# Fitting a minibinder to a DUF3833 protein

A phenylalanine sits on a loop between two strands of the target, with a lysine on one side and a glycine on the other. It marks a site where oily side chains lie among positive charges. The target is a DUF3833 domain-containing protein from Oceanospirillum multiglobuliferum, and the binder is an 80-residue minibinder.

Target sequence: MALKDSAFPEQLKLEDYFLGETSGWGLFRDRKGQVKQQFIVLATGRWQTQHFELHEDFYYHTGETQTRTWQITPTAPQQYSGTAGDIVGQAQGKIEATTCLWRYQLNLPFAGQTIRLNFKDYLHLMPNGCLLGHAKVSKFGFVVGEVVLCFQKLPHQLFRPEAL

Starting binder: DDDDDDDNSSVRAIASSLLIQYLRDNNYEYDDDDDDAANPISSPEEIYLFALFLAHRLGDDDPSSLLSALRSVLRAAQQQ

The two are predicted to dock like this:
């Protein structure tokens, strides 16, 4: 069965994709392929005066939760910068057709201090509002693990485990 | 320009070599396009914290020889 001609998107814009409610799942696995973390992320995107705000609620398999609120600014055609509370300086985003490369450094609490990790998130827009993601996590240039994630344009009520 | 700066640079170099040797011996992928790859390893304490992260958060096989060597380097620097 062939898909319709318009089934495959041709262009990704983060502010268009994430506007409103977006729901997703993900996992982190180490370099040996062992899953160390699983999560649900519930994202809410809205325009502020001159920034696109993307609020993310993370729910981890451990029962822990976390929030991150991005302020995302289009800086040029197909380019973005972003800030958030646990991000060092500014994240940089670049779009090429349906792929976004989102680069940033994250301050992660560990051992009573913080450890700075580098992230390269590759996000790929797919049919039916799906956004597939793969991230490399590294320090000092050495890759320590990867994130695999998927977003869909589905209401948060459908993703919240406690709502079942 | 002073002895403290020189000593810290030597400690950083030794700690960096220990960490890099461990990572290469354990076949960690290197990504030279990574923004963090352009950042120099800034302190022996950060190197040690990362080794702890590998051992305890990521569950690497205990890098006991790496951690022991790093502790020795850091302890020697503190006794100067």
């Amino acid at each position: 069965m062939a898909l319709k001609d318009s089934a495959f998107p041709e262009q990704l814009k983060l502010e268009d994709y994430f506007l409103g409610e977006t729901s997703g799942w993900g996992l982190f696995r180490d370099r040996k392929g062992q899953v160390k973390q699983q999560f649900i992320v519930l994202a809410t995107g809205r325009w502020q005066t001159q920034h696109f705000e993307l609020h993310e609620d993370f729910y981890y398999h451990t029962g822990e939760t976390q929030t991150r609120t991005w302020q995302i600014t289009p800086t040029a055609p197909q380019q973005y910068s972003g800030t958030a509370g646990d991000i060092v300086g500014q994240a940089q985003g670049k779009i090429e057709a349906t792929t976004c490369l989102w680069r940033y450094q994250l301050n992660l609490p560990f051992a009573g201090q913080t450890i700075r990790l580098n992230f390269k998130d590759y996000l790929h827009l797919m049919p039916n509002g799906c956004l597939l993601g793969h991230a490399k996590v590294s320090k000092f240039g050495f890759v320590v693990g990867e994130v695999v994630l998927c977003f869909q344009k589905l209401p948060h009520q459908l993703f919240r485990p406690e709502a079942l | 320009d002073d002895d403290d700066d020189d000593d810290n640079s030597s400690v950083r170099a030794i700690a960096s070599s220990l960490l890099i040797q461990y990572l290469r011996d354990n076949n960690y992928e290197y990504d030279d396009d990574d923004d963090d790859a352009a950042n120099p390893i800034s302190s022996p304490e950060e190197i040690y914290l990362f080794a702890l992260f590998l051992a305890h958060r990521l569950g690497d096989d205990d890098p006991s020889s790496l951690l022991s060597a790093l502790r020795s380097v850091l302890r020697a620097a503190q006794q100067q």

Every structure and every effect on binding described here comes from computer prediction, not from laboratory measurement.

That phenylalanine is the target's F140. The binder's first helix lies against it and target F142, and the second helix spreads across target F110, I115 and V144. Between the helices, an acidic binder loop meets target R103, K120 and K136. Each mutant edits the running best, initially the starting binder, and is compared with it.

## N39A + R57Y + P63V

Q: What happens when alanine enters the loop, tyrosine the second helix and valine the third?

A: Predicted binding is stronger, and this mutant becomes the running best. R57 hydrogen-bonded to the backbone of target P109; Y57 bonds to target Q37 instead and still rests against target F110. A39 loses a faint touch on target Q105, position 63 makes no lasting contact either way, and binder D61 loses its salt bridge to target K32. No single edit can take the credit.

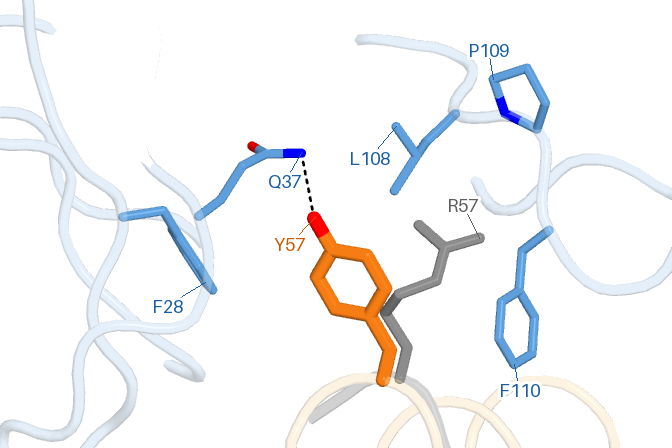
R57Y near target Q37, P109 and F110, with the old side chain gray, the new one orange and target residues blue. Only one of the repeated predictions is pictured each time, with dashes for its possible hydrogen bonds; only those that persist from model to model count as bonds in the text.

## E46L + L54F + Y57T

Q: How do leucine, phenylalanine and threonine fare together in the second helix?

A: They are predicted to weaken binding sharply, and are dropped. L46 cannot keep the glutamate's salt bridge to target K139. T57 loses the bond to target Q37 and only grazes target F110, while F54 gains contact with target V144. The broken charge pair is a plausible cost, though it is not tested alone.

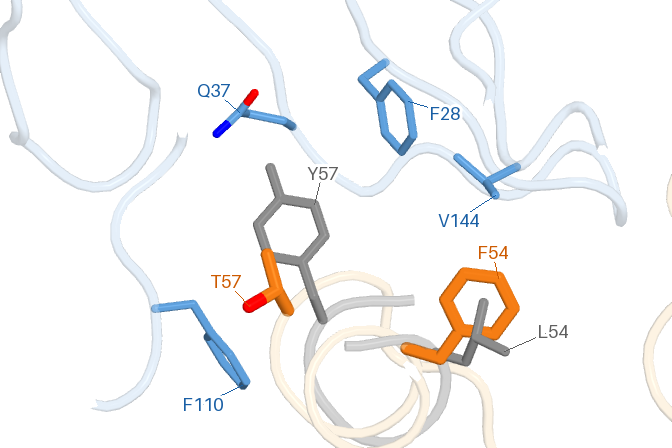
Y57T and L54F with target F28, Q37, F110 and V144.

## Y28E + P40I + F53W

Q: What follows from two loop edits and a larger ring in the second helix?

A: The mutant scores far below the running best. Y28 hydrogen-bonded to target R31 and lay against target F142 and V144; E28 holds none of these. I40 reaches target F140, and W53 trades target L108 for V144. Glutamate could in principle pair with arginine, but it probably cannot replace a ring on this oily surface.

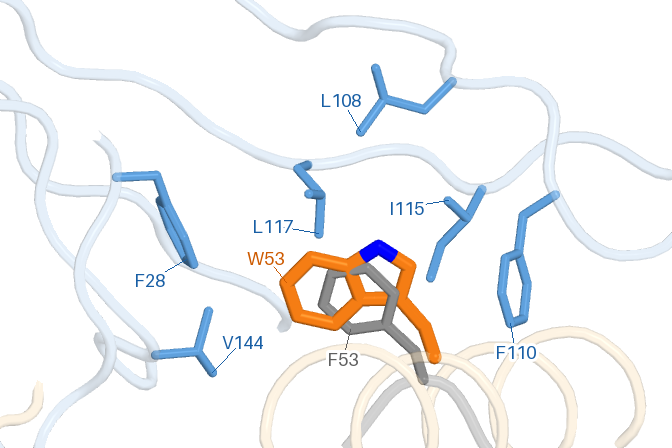
F53W among target L108, F110, I115, L117 and V144.

## Y57A

Q: What does trimming this tyrosine to alanine do?

A: Predicted binding is about the same, so Y57 stays. A57 loses the hydrogen bond to target Q37 but still touches target F110. The ring and its bond appear dispensable, which makes them a doubtful explanation for the first mutant's gain.

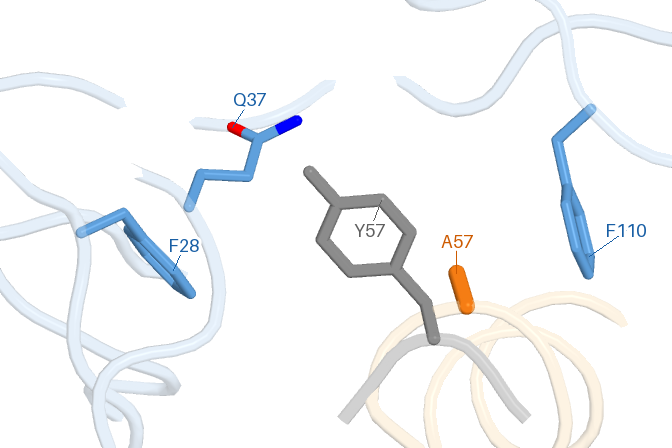
Y57A beside target F28, Q37 and F110.

## S42I

Q: How does an oily side chain do at this loop position?

A: It is expected to leave affinity essentially unchanged, and is not kept. Serine only brushed target F140, whereas isoleucine settles against it. Binder L19, I41 and F50 already touch that ring, so more cover may add little.

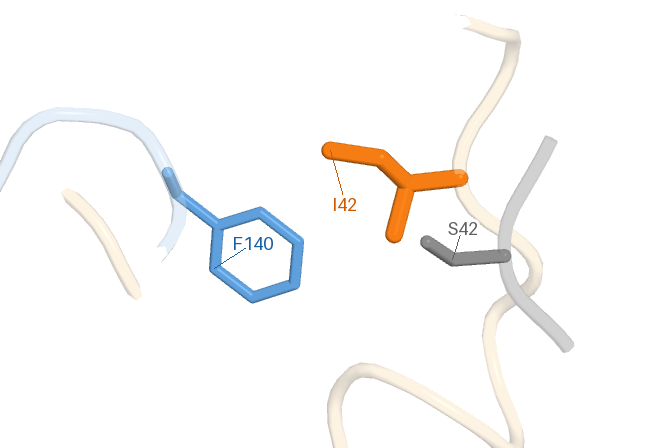
S42I next to target F140.

## R24K + E29L + Y30N

Q: What comes of editing the first helix and the loop just after it?

A: Predicted binding is much weaker. K24 loses the arginine's contact with target F142, and N30 only skims target G141 and F142, where the tyrosine lay snugly. L29 keeps the backbone hydrogen bond to target V143 but gives up the salt bridge to target K136. Backbone pairing seems insufficient without the surrounding side chains.

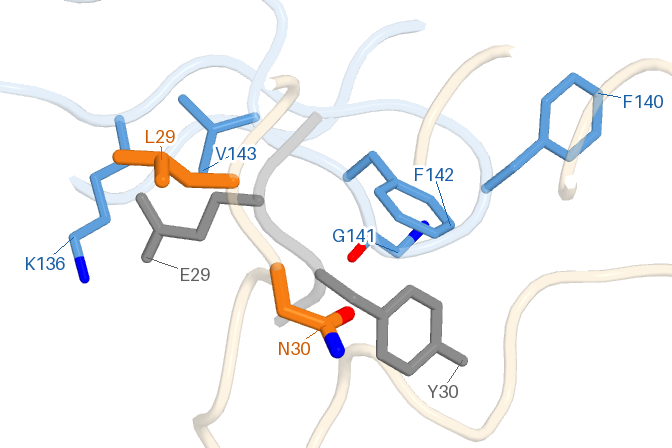
E29L and Y30N with target K136, G141, F142 and V143.

## Y28Q + D36H + D60E

Q: How does the binder respond to polar replacements at these loop positions?

A: The edits are expected to reduce affinity greatly. Q28 keeps the hydrogen bond to target R31 and adds one to the backbone of target V143, but loses target V144, as does binder L58. H36 loses its bond to the target F140 backbone, while E60 preserves a salt bridge to target R31. Hydrogen bonding at 28 may be no substitute for the ring, although D36H could also contribute.

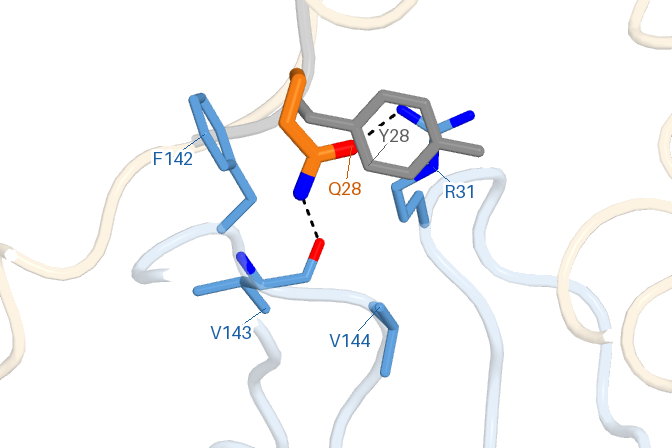
Y28Q with target R31, F142, V143 and V144.

## F50M + Y57D + L58I

Q: What if both these rings leave the second helix and a leucine becomes isoleucine?

A: The mutant scores about level with the running best, which stands. M50 keeps target K139 and F140 but loses I115 and V144. D57 still touches target F110, and I58 keeps target F28 and V144 without the backbone bond to K36. Binder L54 now leans on target V144, perhaps compensating. Methionine and isoleucine preserve the oily character here, which may be enough.

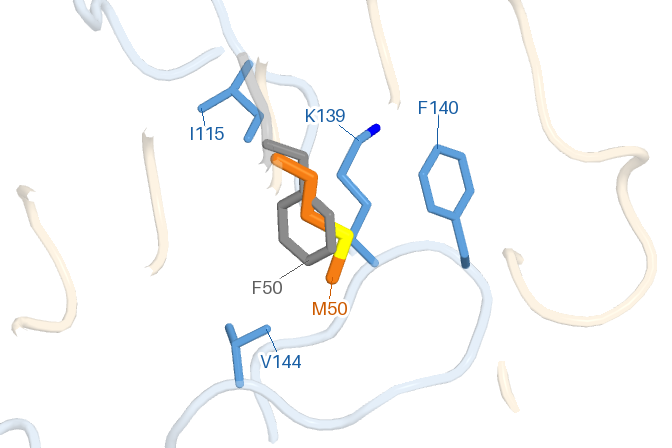
F50M with target I115, K139, F140 and V144.

## D31S + F53L + G59A

Q: What results from serine and alanine in the loops and leucine in the second helix?

A: The combination is expected to hurt binding, and is set aside. S31 replaces a salt bridge to target K120 with a hydrogen bond, though binder D34 picks up that lysine. L53 keeps target F110, I115 and L117 but no longer reaches L108. A59 makes only glancing contacts, and binder L58 loses its backbone bond to target K36. Any of these could carry the cost.

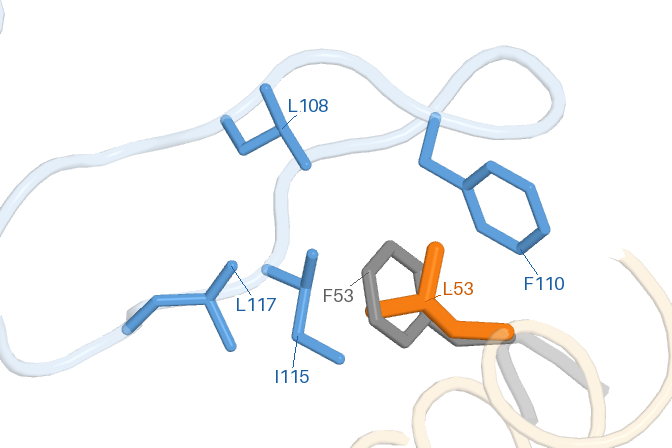
F53L among target L108, F110, I115 and L117.

## S42K + Y57T + S64T

Q: What is the effect of a lysine in the loop and threonines in the later helices?

A: Predicted binding hardly moves, and nothing is carried forward. Neither K42 nor T64 holds the target. T57 loses target Q37 and most contact with target F110, which binder H56 now meets. Since Y57T is tolerated here, the large drop with E46L + L54F + Y57T more likely comes from the other edits.

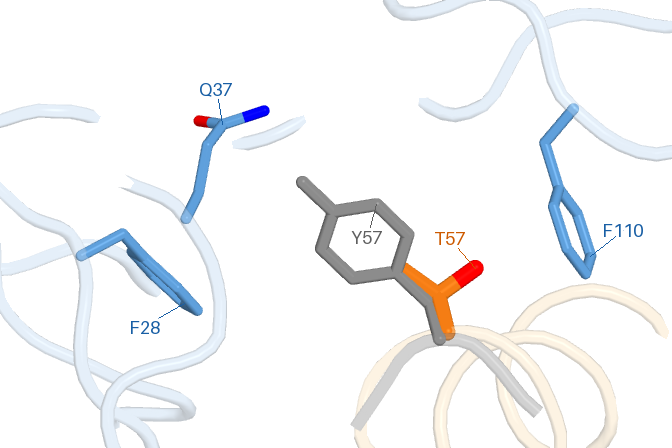
Y57T beside target F28, Q37 and F110.

## Y28A + S42R + L49W

Q: How do alanine and arginine in the loop combine with tryptophan in the second helix?

A: They are predicted to weaken binding severely. A28 is too short to do more than brush target R31 and F142, and binder R24 and L58 lose target F142 and V144 respectively. W49 leaves target F110 for A111, and R42 finds no steady partner. Y28 may organize its neighbours, but the tryptophan is also a suspect.

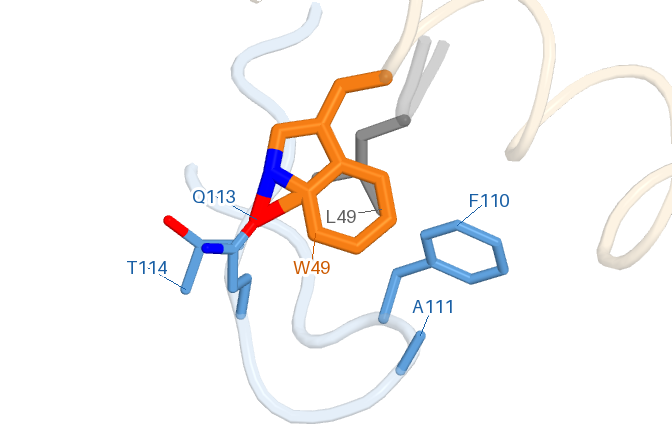
L49W with target F110, A111, Q113 and T114.

## L23W + Y30H + F50G

Q: What happens with tryptophan in the first helix, histidine in the loop and glycine in the second helix?

A: This mutant scores far below the running best. W23 still meets target F142, but H30 loses it. G50 gives up target I115 and V144 and scarcely reaches K139 and F140. Binder Y28 also loses its hydrogen bond to target R31. Glycine probably leaves a cavity and loosens the helix, though its share is not isolated.

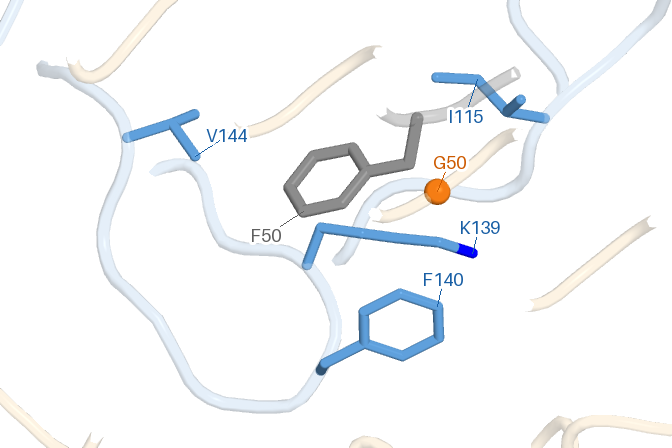
F50G with target I115, K139, F140 and V144.

## A39D

Q: What does another aspartate do in an already acidic loop?

A: It is predicted to strengthen binding, and the mutant becomes the running best. Alanine made no lasting contact. D39 forms a salt bridge with target K139, hydrogen-bonds to target N118 and the F140 backbone, and nestles against F140. Binder D36 gives up its bond to that backbone, and D34 takes over target R103 from D33. A short, charged hydrogen-bond acceptor seems well matched to this spot, offering a charge that the original asparagine lacked.

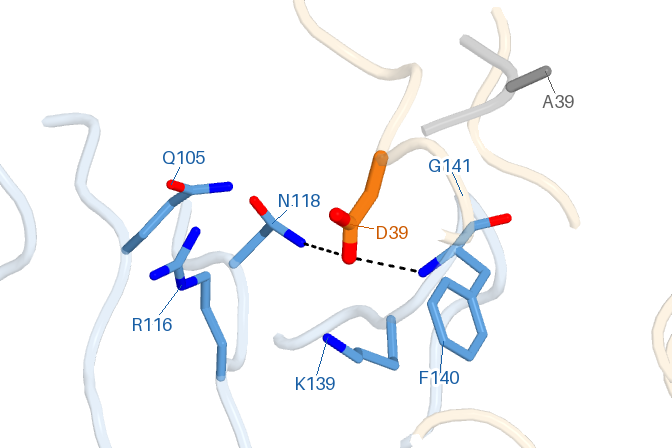
A39D near target N118, K139 and F140, with the old binder laid onto the new pose.

## F50Y

Q: What difference does one hydroxyl make in the second helix?

A: Predicted binding is far weaker, so F50 stays. Y50 touches the same target residues, I115, K139, F140 and V144, so its own contacts do not explain the drop. Binder D39 and E46, however, both lose contact with target F140. The hydroxyl may be hard to bury and may displace its neighbours, which would fit the tolerance for nonpolar methionine.

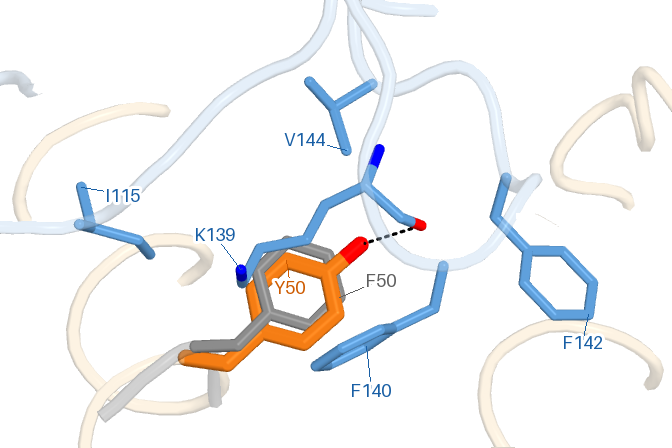
F50Y with target I115, K139, F140, F142 and V144.

## N26A

Q: What happens when this first-helix asparagine becomes alanine?

A: No real change in affinity is expected, and N26 remains. The hydrogen bond to target R31 comes from the binder's backbone, so alanine makes it too.

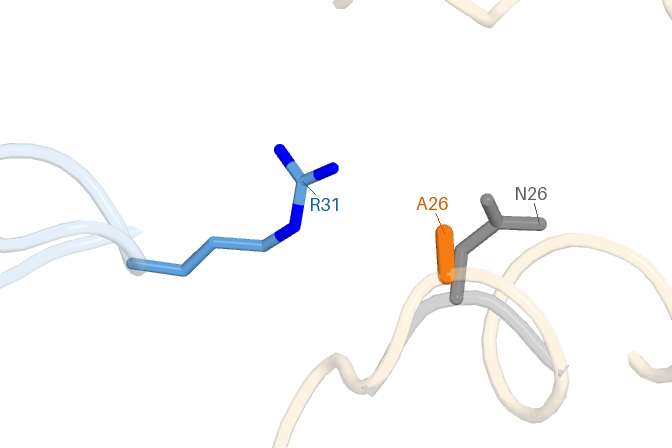
N26A beside target R31.

## H56E

Q: How does glutamate compare with histidine in the second helix?

A: The two score about alike, and H56 is retained. Both rest against target F110, suggesting that this contact needs no ring.

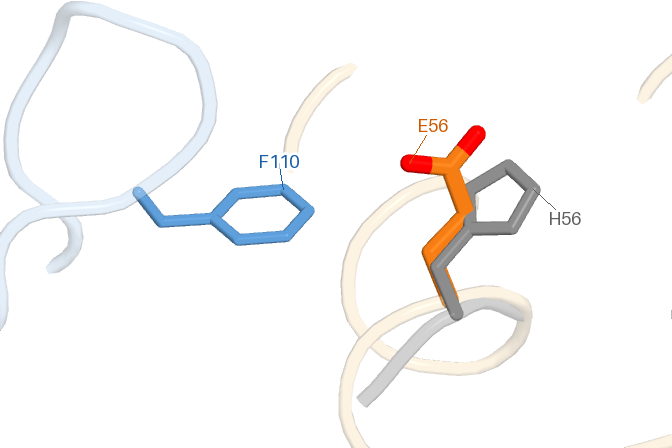
H56E beside target F110.

## L23W + Y28F + L58F

Q: What do new aromatic side chains do in the first helix, loop and second helix?

A: They are expected to hurt binding badly. W23 keeps target F142. F28 of the binder still lies against target R31, but loses the hydrogen bond along with target F142 and V144. F58 exchanges target V144 for D30 and loses the backbone bond to K36, while binder D39 loses its salt bridge to target K139. The added bulk may shift the interface, so the missing hydroxyl cannot be blamed alone.

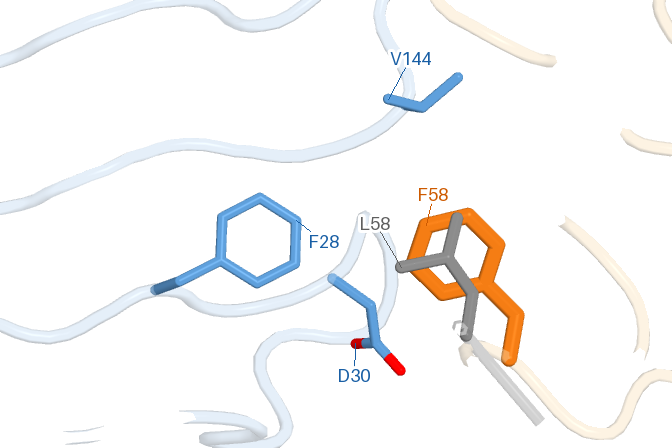
L58F with target F28, D30 and V144.

## I20V

Q: What follows from shortening this first-helix isoleucine by one carbon?

A: Predicted binding is much the same, and I20 stays. Valine still reaches target F142, so the extra carbon seems unnecessary.

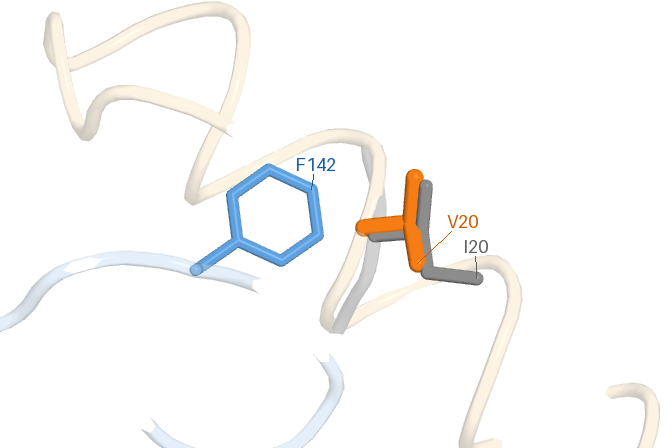
I20V beside target F142.

## What this target wants

The best design overall carries N39D + R57Y + P63V relative to the start. It scores above the starting binder, and its interface is predicted with confidence.

Final binder: DDDDDDDNSSVRAIASSLLIQYLRDNNYEYDDDDDDAADPISSPEEIYLFALFLAHYLGDDDVSSLLSALRSVLRAAQQQ

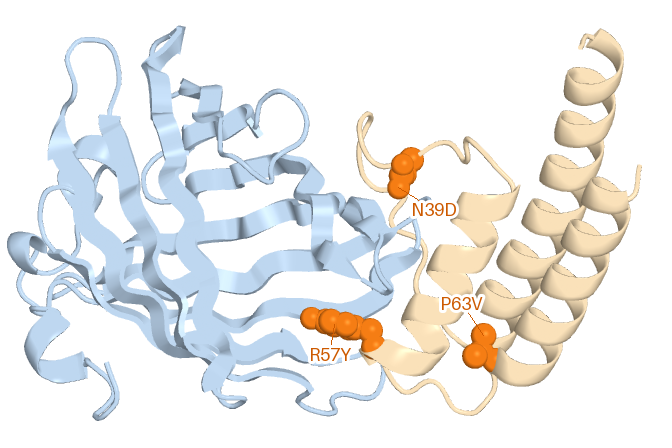
The final complex, with the target pale blue, the binder pale orange and the side chains that differ from the start as orange spheres.

The predictions favor an oily core bordered by well-placed acids. Binder position 50 suits phenylalanine, or possibly methionine, against target K139 and F140. L49 and F53 cover the target's F110 and I115 patch, and an aliphatic residue at 58 meets target F28 and V144. Tyrosines at binder 28 and 30 flank target F142. Every mutant replacing either scores far lower, though always alongside other edits.

Among the acids, the clearest case is binder D39, facing target N118, K139 and the F140 backbone. Binder E46, E29 and D31, paired with target K139, K136 and K120 respectively, also look worth keeping, on less direct evidence. Binder positions 20, 26, 42, 56 and 57 accept the replacements tried in at least one mutant without predicted gain or loss.

Above all, the predictions argue against a hydroxyl at binder 50. More tentatively, they disfavor glycine there, bulkier rings at 23, 49, 53, 54 or 58, and exchanging the paired acids for uncharged side chains.